# Side-chain changes at a nanobody interface with ParA

The nanobody covers a surface of the chromosome partitioning protein ParA made of β-strands, adjoining loops and nearby helical residues, with both charged and hydrophobic side chains. All structures and outcomes here are computed predictions that have not been checked by experiment.

Target sequence: MTTTITFGIQKGGVGKTLTSGVTAYLLSEAGYKVLCVDMDSQGNLTQFISGIDDLSEFENETVLEAIKEQDARPYIKGISENLHLLPSDDYLATIGQFLYQEYDGNRSLALHHTLEPVHKFYDFIIIDTPPALSEQTINALSTSTHVVIMFETSKFCYSAVPRFIDTVLTTKERLNPDLEIAGILRTLADAKRVDSQAMIQLIENEYPNYVFDTVIHRRATTGRLPIYGLVNNSESNQAFSYHKSFVKELMDRVRSEKTNQ

Starting nanobody: EVQLVESGGGVVQPGGSLRLSCVASRITKLSDSMAWYRQTPGNQRDWLATIIYKSYIFYADSVKGRFTVSRDNAKNTVYLQMNSLRPEDTALYYCRDNLFMYWGQGTLVTVSS

The two are predicted to dock like this:
């Protein structure tokens, strides 16, 4: 049974892409079959997972083409045995025009139909979305079993949470009844800052049943290297300690067979 | 630098079989993500199959059940076994490294009575 997880929020930042990419990597290293889907035209997940900085190398062979053809199979790149990628580049920014003007069918389900031919080959599909509410975000939610709502410990990020939850619930109601919120993940926390700690507690008080116990704290070096550079740099191990805890907690929430519908 | 060389093309009658081979140059090994494409004159290349490592194999609907992709890492070779060939399978067949995006030169397959 494939678990499809969207990482999303309306506010920008590198924490979402790092977390989604490290999650995919850790799951693949645990032996799960993982497909990363980059739905952000900036292509940060693509660069992170592939180690290829020049996105023009993927031109005409991205998730955009897969969606236009309604078939992901030609466009999946094998990064390692169990870690695969459906890449993105800046041309994905034009997808709204295609969906509005040329797509025949429900445009919110375009990604869902694109992934259908490959769905059964993967244990996990990890989808990274742009920081704005967009057709990419709705398409990701419409094909997902779960969403992880990213919360960066800042004042502006807190105000985006209720708006994103409304989008998730509307998508669940209208397009994807099986969609569940896996939880709210607090990221980029600075354990020494009082205002960061206050925001950690505030979100926990407002959403007590949704917040992950794990908090991803800020580290100086983790956002600078592609995933394989981080792995090859001492295997360390400490760089991923918060993410390892998060992935364990995530697995308990998304693979529990005791959870009611 | 990296060269992919296809072989095994030729002329075959409808219903026949061919096995194509693709070998990387002797100074590199095949990537874990390899694919086969074909092209008829005046058209874009059509994707046929992808093999990732040994365990992930995808086929285009037009060839599923008739074509089989495989690889032999010891020989640095990927294969395309083509069965039940039809005249519309006549094309120039290309092997491709789908991770580093190199093309081979192609091998011609002609299916005619």
């Amino acid at each position: 049974m494939t678990t499809t997880i969207t990482f999303g929020i309306q506010k920008g930042g590198v924490g979402k892409t790092l977390t989604s990419g490290v999650t995919a990597y850790l799951l693949s290293e645990a032996g799960y079959k993982v497909l990363c889907v980059d739905m952000d035209s900036q292509g940060n997940l693509t660069q992170f997972i592939s180690g290829i900085d020049d996105l023009s190398e993927f031109e005409n062979e991205t998730v955009l083409e897969a969606i236009k053809e309604q078939d992901a199979r030609p466009y999946i790149k094998g990064i390692s045995e169990n870690l695969h990628l459906l890449p993105s580049d800046d041309y994905l920014a034009t997808i709204g025009q295609f969906l509005y003007q040329e797509y025949d069918g429900n445009r919110s389900l375009a990604l869902h139909h694109t992934l259908e031919p490959v769905h059964k080959f993967y244990d996990f599909i990890i989808i990274d979305t742009p920081p704005a509410l967009s057709e990419q975000t709705i398409n990701a939610l419409s094909t997902s079993t779960h969403v992880v709502i990213m919360f960066e410990t800042s004042k502006f990020c807190y105000s985006a949470v209720p708006r994103f939850i409304d989008t998730v619930l509307t998508t669940k109601e209208r397009l994807n009844p099986d969609l569940e919120i896996a939880g709210i993940l607090r990221t980029l926390a600075d354990a020494k800052r009082v205002d960061s700690q206050a925001m950690i507690q505030l979100i926990e008080n407002e959403y007590p049943n949704y917040v992950f116990d794990t908090v991803i704290h800020r580290r100086a070096t983790t956002g600078r290297l592609p995933i394989y550079g981080l792995v090859n740099n001492s295997e360390s191990n400490q760089a991923f300690s918060y993410h390892k805890s998060f992935v364990k907690e995530l697995m308990d929430r998304v693979r529990s067979e005791k959870t009611n519908q | 630098e990296v060269q992919l060389v296809e072989s095994g093309g030729g002329v075959v009658q409808p219903g026949g079989s061919l096995r194509l081979s693709c070998v990387a140059s002797r100074i590199t090994k095949l990537s874990d993500s390899m694919a086969w494409y074909r092209q008829t004159p005046g058209n874009q290349r059509d994707w046929l199959a992808t093999i990732i490592y040994k365990s992930y194999i995808f086929y285009a609907d037009s060839v599923k059940g008739r074509f089989t992709v495989s690889r032999d890492n010891a020989k640095n070779t990927v294969y395309l076994q083509m069965n039940s060939l039809r005249p519309e399978d006549t094309a120039l067949y290309y092997c491709r490294d789908n991770l580093f995006m190199y093309w081979g030169q192609g091998t011609l397959v002609t299916v005619s009575s």

Residues are numbered sequentially along each chain, not by an antibody scheme. Each mutant carries one change in the binder and is compared with the template, the best design so far.

## CDR3 against a loop, strand and helix

The change p.Asn98Phe replaces an asparagine that only grazes target Pro74, Ile76 and Lys77. It is predicted to be deleterious and is not kept. The ring rests against Pro74 and Lys77 of ParA, but this site may suit a polar group better than aromatic bulk.

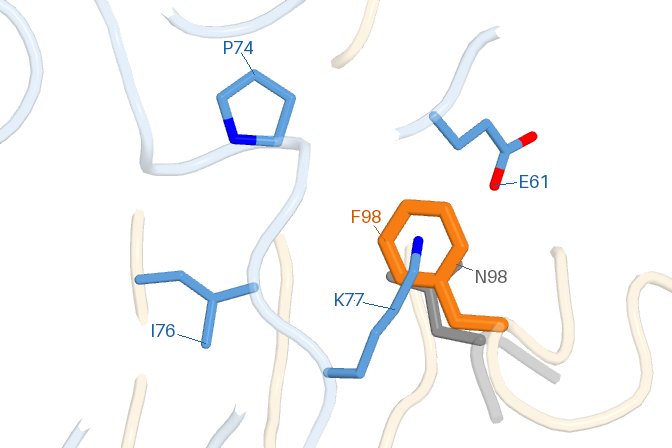
Binder p.Asn98Phe near target Pro74, Ile76 and Lys77, with the old side chain gray, the new one orange and target residues blue. Dashes in these pictures mark polar contacts in a single prediction; the text goes by what most predictions agree on, which may be fewer bonds.

In p.Met101Tyr, the original methionine lies against the target's helical Glu57 and Phe58. The mutant comes out behind in the prediction, so methionine stays. Tyrosine touches the same pair, but binder Ser33 loses its hydrogen bond to the backbone of target Gly78, suggesting that the rigid ring shifts the fit.

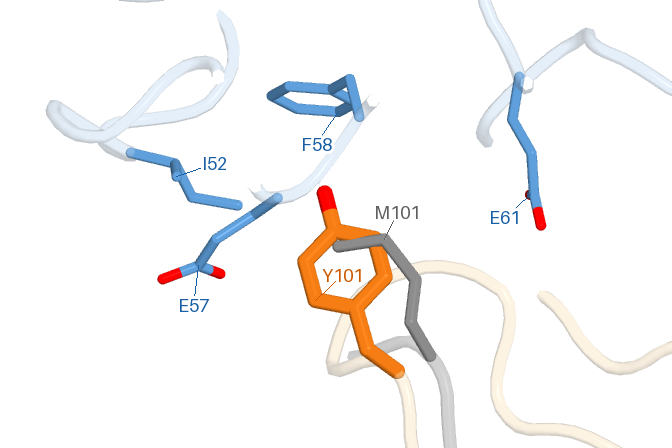
Binder p.Met101Tyr with target Glu57, Phe58 and Glu61.

## The aromatic residues of CDR2

The change p.Phe58Ile removes a binder ring that contacts target Arg73, Ile76 and Phe121. It is predicted to be neutral, and the template stands. Isoleucine keeps the contacts with Arg73 and Phe121 but not Ile76. Binder Tyr56 exchanges its contacts with target Lys33 and Asn82 for one with Phe121, which may compensate.

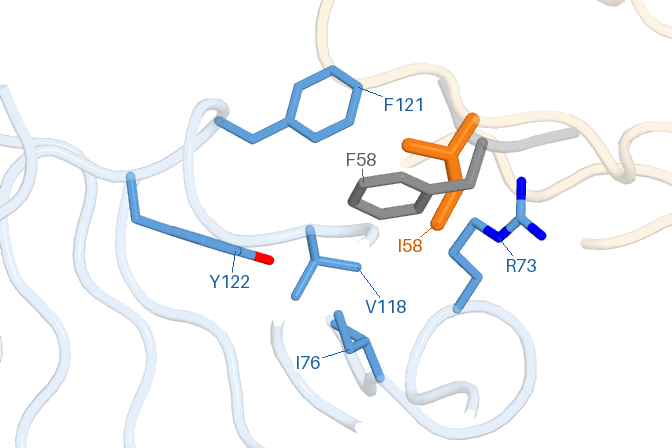
Binder p.Phe58Ile with target Arg73, Ile76 and Phe121.

Binder Tyr53 leans on target Glu81 before the change p.Tyr53Arg. Predicted affinity decreases sharply, and the mutant is dropped. No reliable binding arrangement emerges, so contacts cannot explain the loss; an opposite charge near the glutamate is evidently not enough.

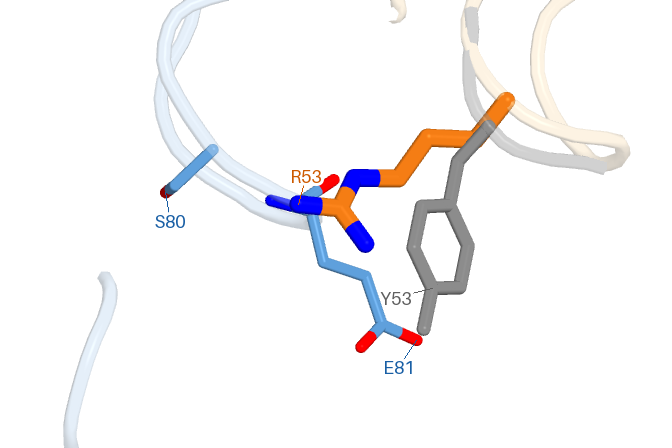
Binder p.Tyr53Arg with target Ser80 and Glu81.

With p.Phe58Tyr, a hydroxyl is added to the ring that meets target Arg73, Ile76 and Phe121. This is predicted to be very harmful, and phenylalanine remains. The complex cannot be modelled with confidence, so any penalty for burying the hydroxyl is conjecture.

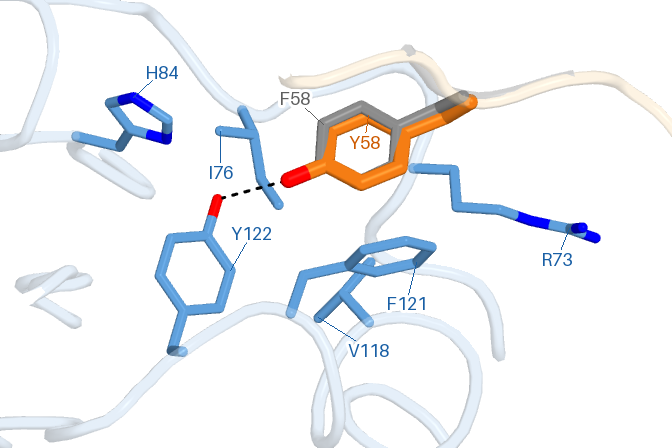
Binder p.Phe58Tyr with target Arg73, Ile76, Phe121 and Tyr122.

## CDR3 beside target Pro74 and Lys77

The change p.Asn98Gln adds one methylene to the side chain that skims target Pro74, Ile76 and Lys77. Predicted affinity increases, and this mutant becomes the template. The glutamine side chain hydrogen-bonds to the backbone of target Pro74, while its own backbone bonds to target Lys77. The longer amide probably reaches a partner that asparagine falls short of and phenylalanine cannot bond with.

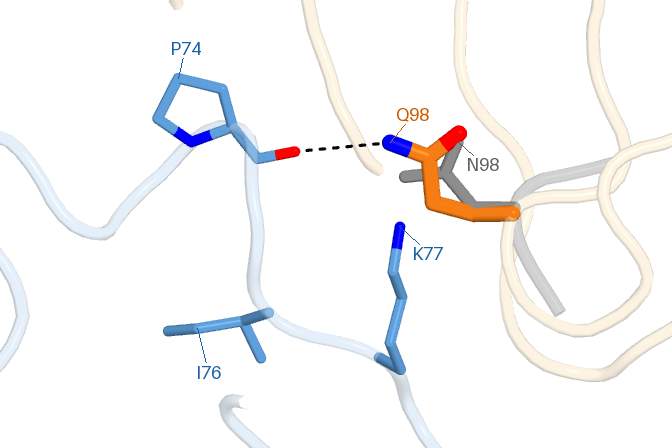
Binder p.Asn98Gln with target Pro74, Ile76 and Lys77.

## CDR2 across the strands and loops

In p.Ile52Leu, an isomer replaces the binder isoleucine that sits on target Gly78 and His84. The mutant comes out far behind in the prediction and is set aside. Leucine keeps His84 but trades Gly78 for target Ile76, and binder Met101 gains contact with target Glu61. The β-branched shape of isoleucine seems to fit the strand surface better.

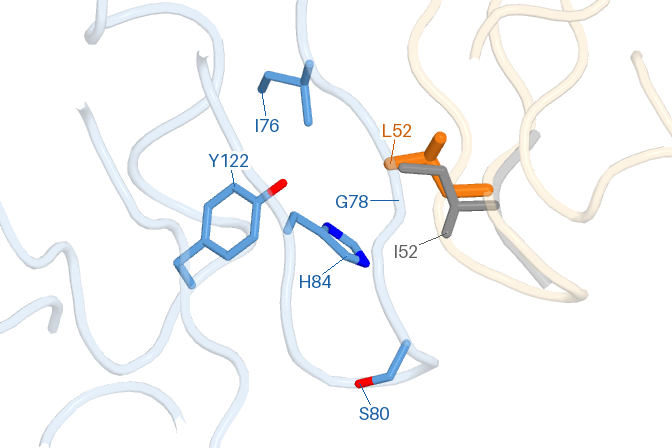
Binder p.Ile52Leu with target Ile76, Gly78 and His84.

The change p.Tyr59Leu alters a residue whose backbone hydrogen-bonds to target Arg73. It is predicted to be harmless, though without a gain it is not adopted. Leucine makes the same backbone bond, which likely explains why the side chain matters little.

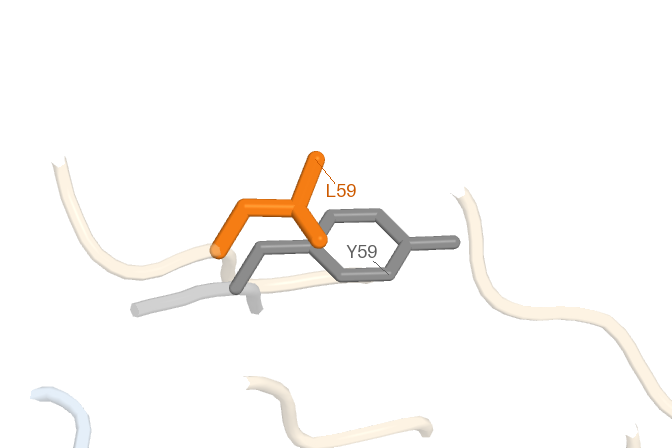
Binder p.Tyr59Leu, with no target residue near enough to draw.

On the Gln98 template, p.Phe58Tyr again modifies the ring touching target Arg73, Ile76 and Phe121. It is predicted to be strongly deleterious and is discarded. Tyrosine retains these contacts and hydrogen-bonds to target Tyr122, while binder Tyr53 picks up target Ser80. These gains do not explain the loss; perhaps accommodating the hydroxyl costs more than its bond repays.

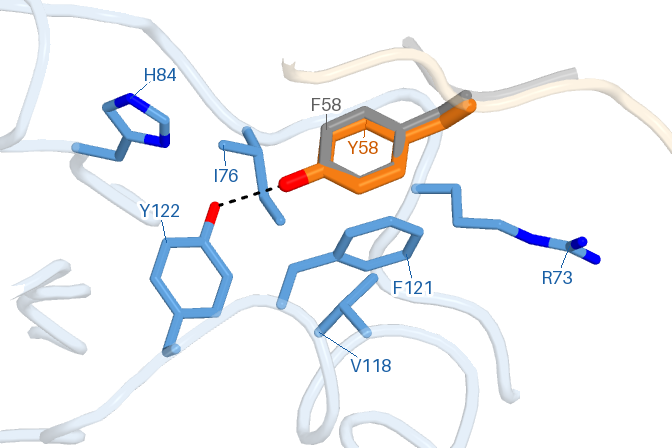
Binder p.Phe58Tyr among target Arg73, Ile76, Val118, Phe121 and Tyr122.

The change p.Tyr53Phe takes the hydroxyl from the ring resting on target Glu81. Predicted affinity decreases, leaving the template as it is. Phenylalanine touches both Ser80 and Glu81 of ParA, and a purely nonpolar ring may be a poor match for these polar neighbours.

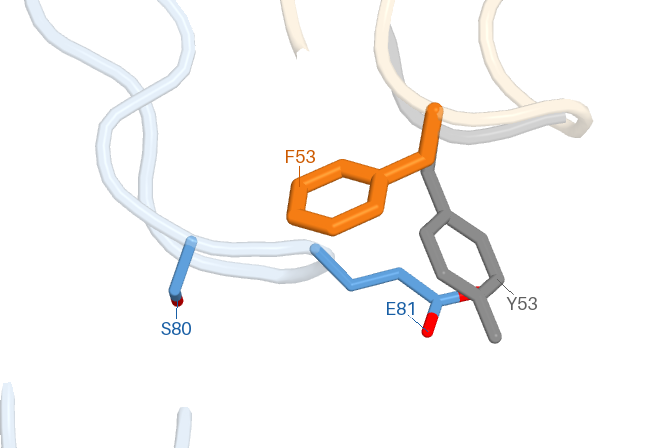
Binder p.Tyr53Phe with target Ser80 and Glu81.

## CDR3 along the strand

In p.Leu99Gly, the deleted side chain lightly brushes target Ile52, Lys77, Gly78 and Ile79. The mutant comes out level in the prediction, and leucine is retained. Glycine grazes only target Ile52, suggesting that leucine contributes little. Binder Gln98 now lies against target Lys77 without its hydrogen bonds, so those bonds may not be the whole reason for its advantage.

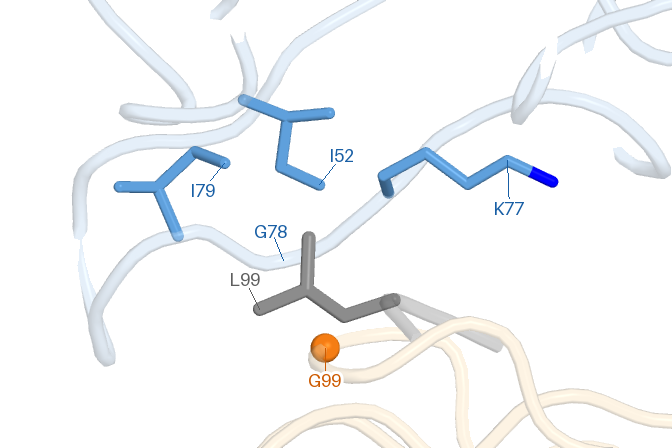
Binder p.Leu99Gly with target Ile52, Lys77, Gly78 and Ile79.

## CDR2 around target Glu81 and His84

The change p.Tyr56Lys replaces a tyrosine that contacts target Lys33 and His84 and hydrogen-bonds to Asn82. It is predicted to be highly harmful and is not carried forward. The lysine loses these partners and touches only target Phe121. Lost packing and a positive charge near target Lys33 are plausible causes.

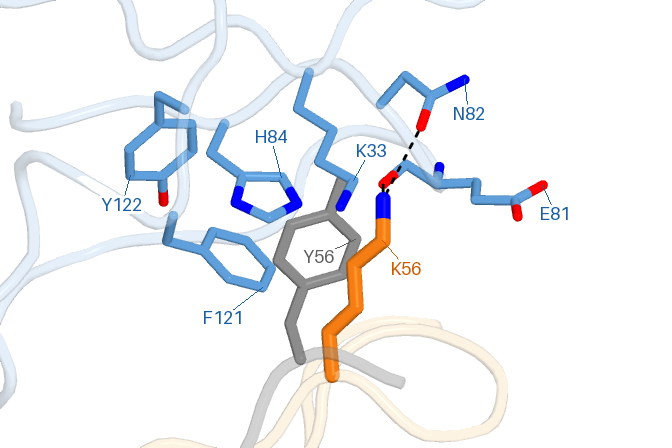
Binder p.Tyr56Lys with target Lys33, Asn82, His84 and Phe121.

With p.Tyr53Gly, the side chain lying against target Glu81 is removed altogether. The change is predicted to be beneficial and joins Gln98 in the template. Glycine itself makes scant contact, but the backbone of binder Lys54 now hydrogen-bonds to Glu81. A small, flexible residue may let the loop settle in a way that tyrosine, phenylalanine and arginine do not.

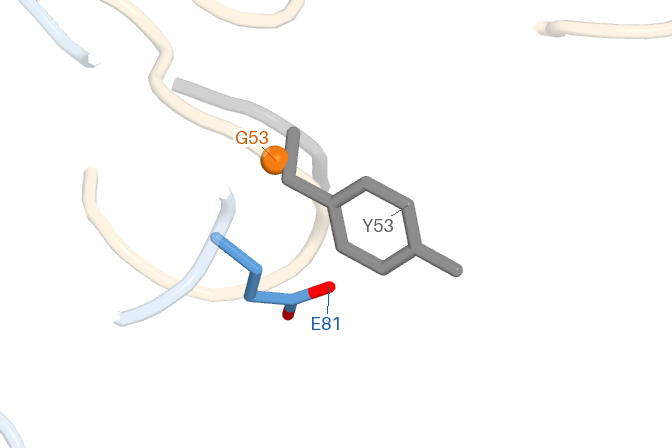
Binder p.Tyr53Gly with target Glu81.

In p.Tyr56Ile, the outgoing tyrosine touches target Lys33, Glu81 and His84 and hydrogen-bonds to Asn82. The mutant comes out ahead in the prediction and is adopted. Isoleucine gives up the hydrogen bond and nestles against target Lys33, His84 and Phe121, while binder Phe58 gains contact with target Tyr122. Compact, uncharged packing appears to count for more here than the polar bond.

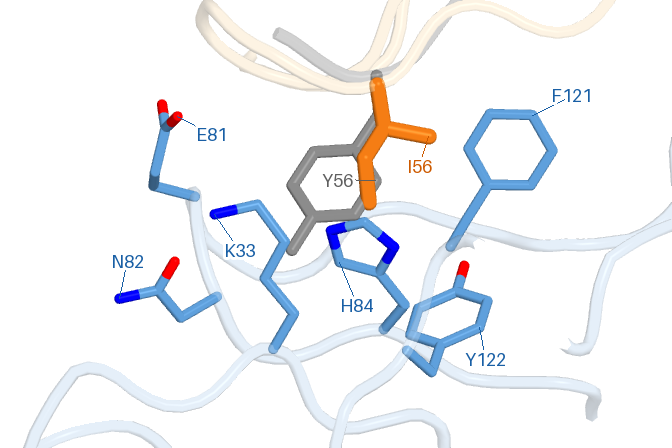
Binder p.Tyr56Ile with target Lys33, His84, Phe121 and Tyr122.

## The interface as a whole

The best design combines p.Tyr53Gly, p.Tyr56Ile and p.Asn98Gln. It comes out far ahead of the starting nanobody in the prediction, with a confidently modelled interface.

Final nanobody: EVQLVESGGGVVQPGGSLRLSCVASRITKLSDSMAWYRQTPGNQRDWLATIIGKSIIFYADSVKGRFTVSRDNAKNTVYLQMNSLRPEDTALYYCRDQLFMYWGQGTLVTVSS

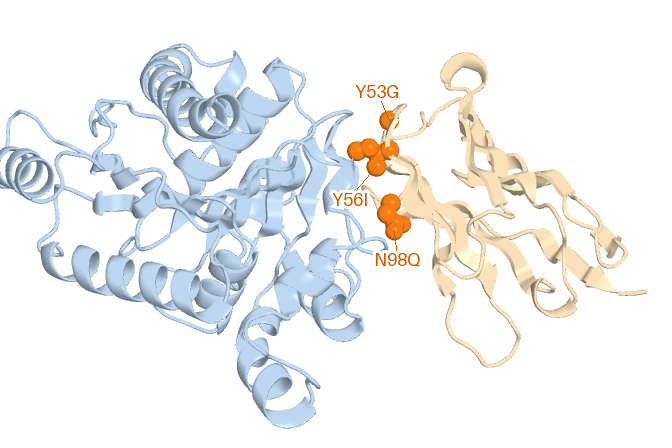
The final complex, with the target pale blue, the binder pale orange and side chains that differ from the start as orange spheres.

The predictions favor closely fitted hydrophobic side chains in CDR2: binder Ile52 on target Gly78 and His84, and binder Ile56 and Phe58 around target Phe121, with isoleucine tolerated at 58. They also favor glycine at binder position 53, glutamine at 98 and methionine at 101.

Binder Ser33 bonds to the target backbone, binder Trp47 covers target Arg73 and Pro74, and binder Asp61 and Arg96 form salt bridges with target Arg73 and Glu61, respectively, although no mutant varies these positions. In the binder, Leu59 and Gly99 are tolerated, whereas the predictions argue against leucine at 52, bulky residues at 53, lysine at 56, tyrosine at 58 or 101, and phenylalanine at 98.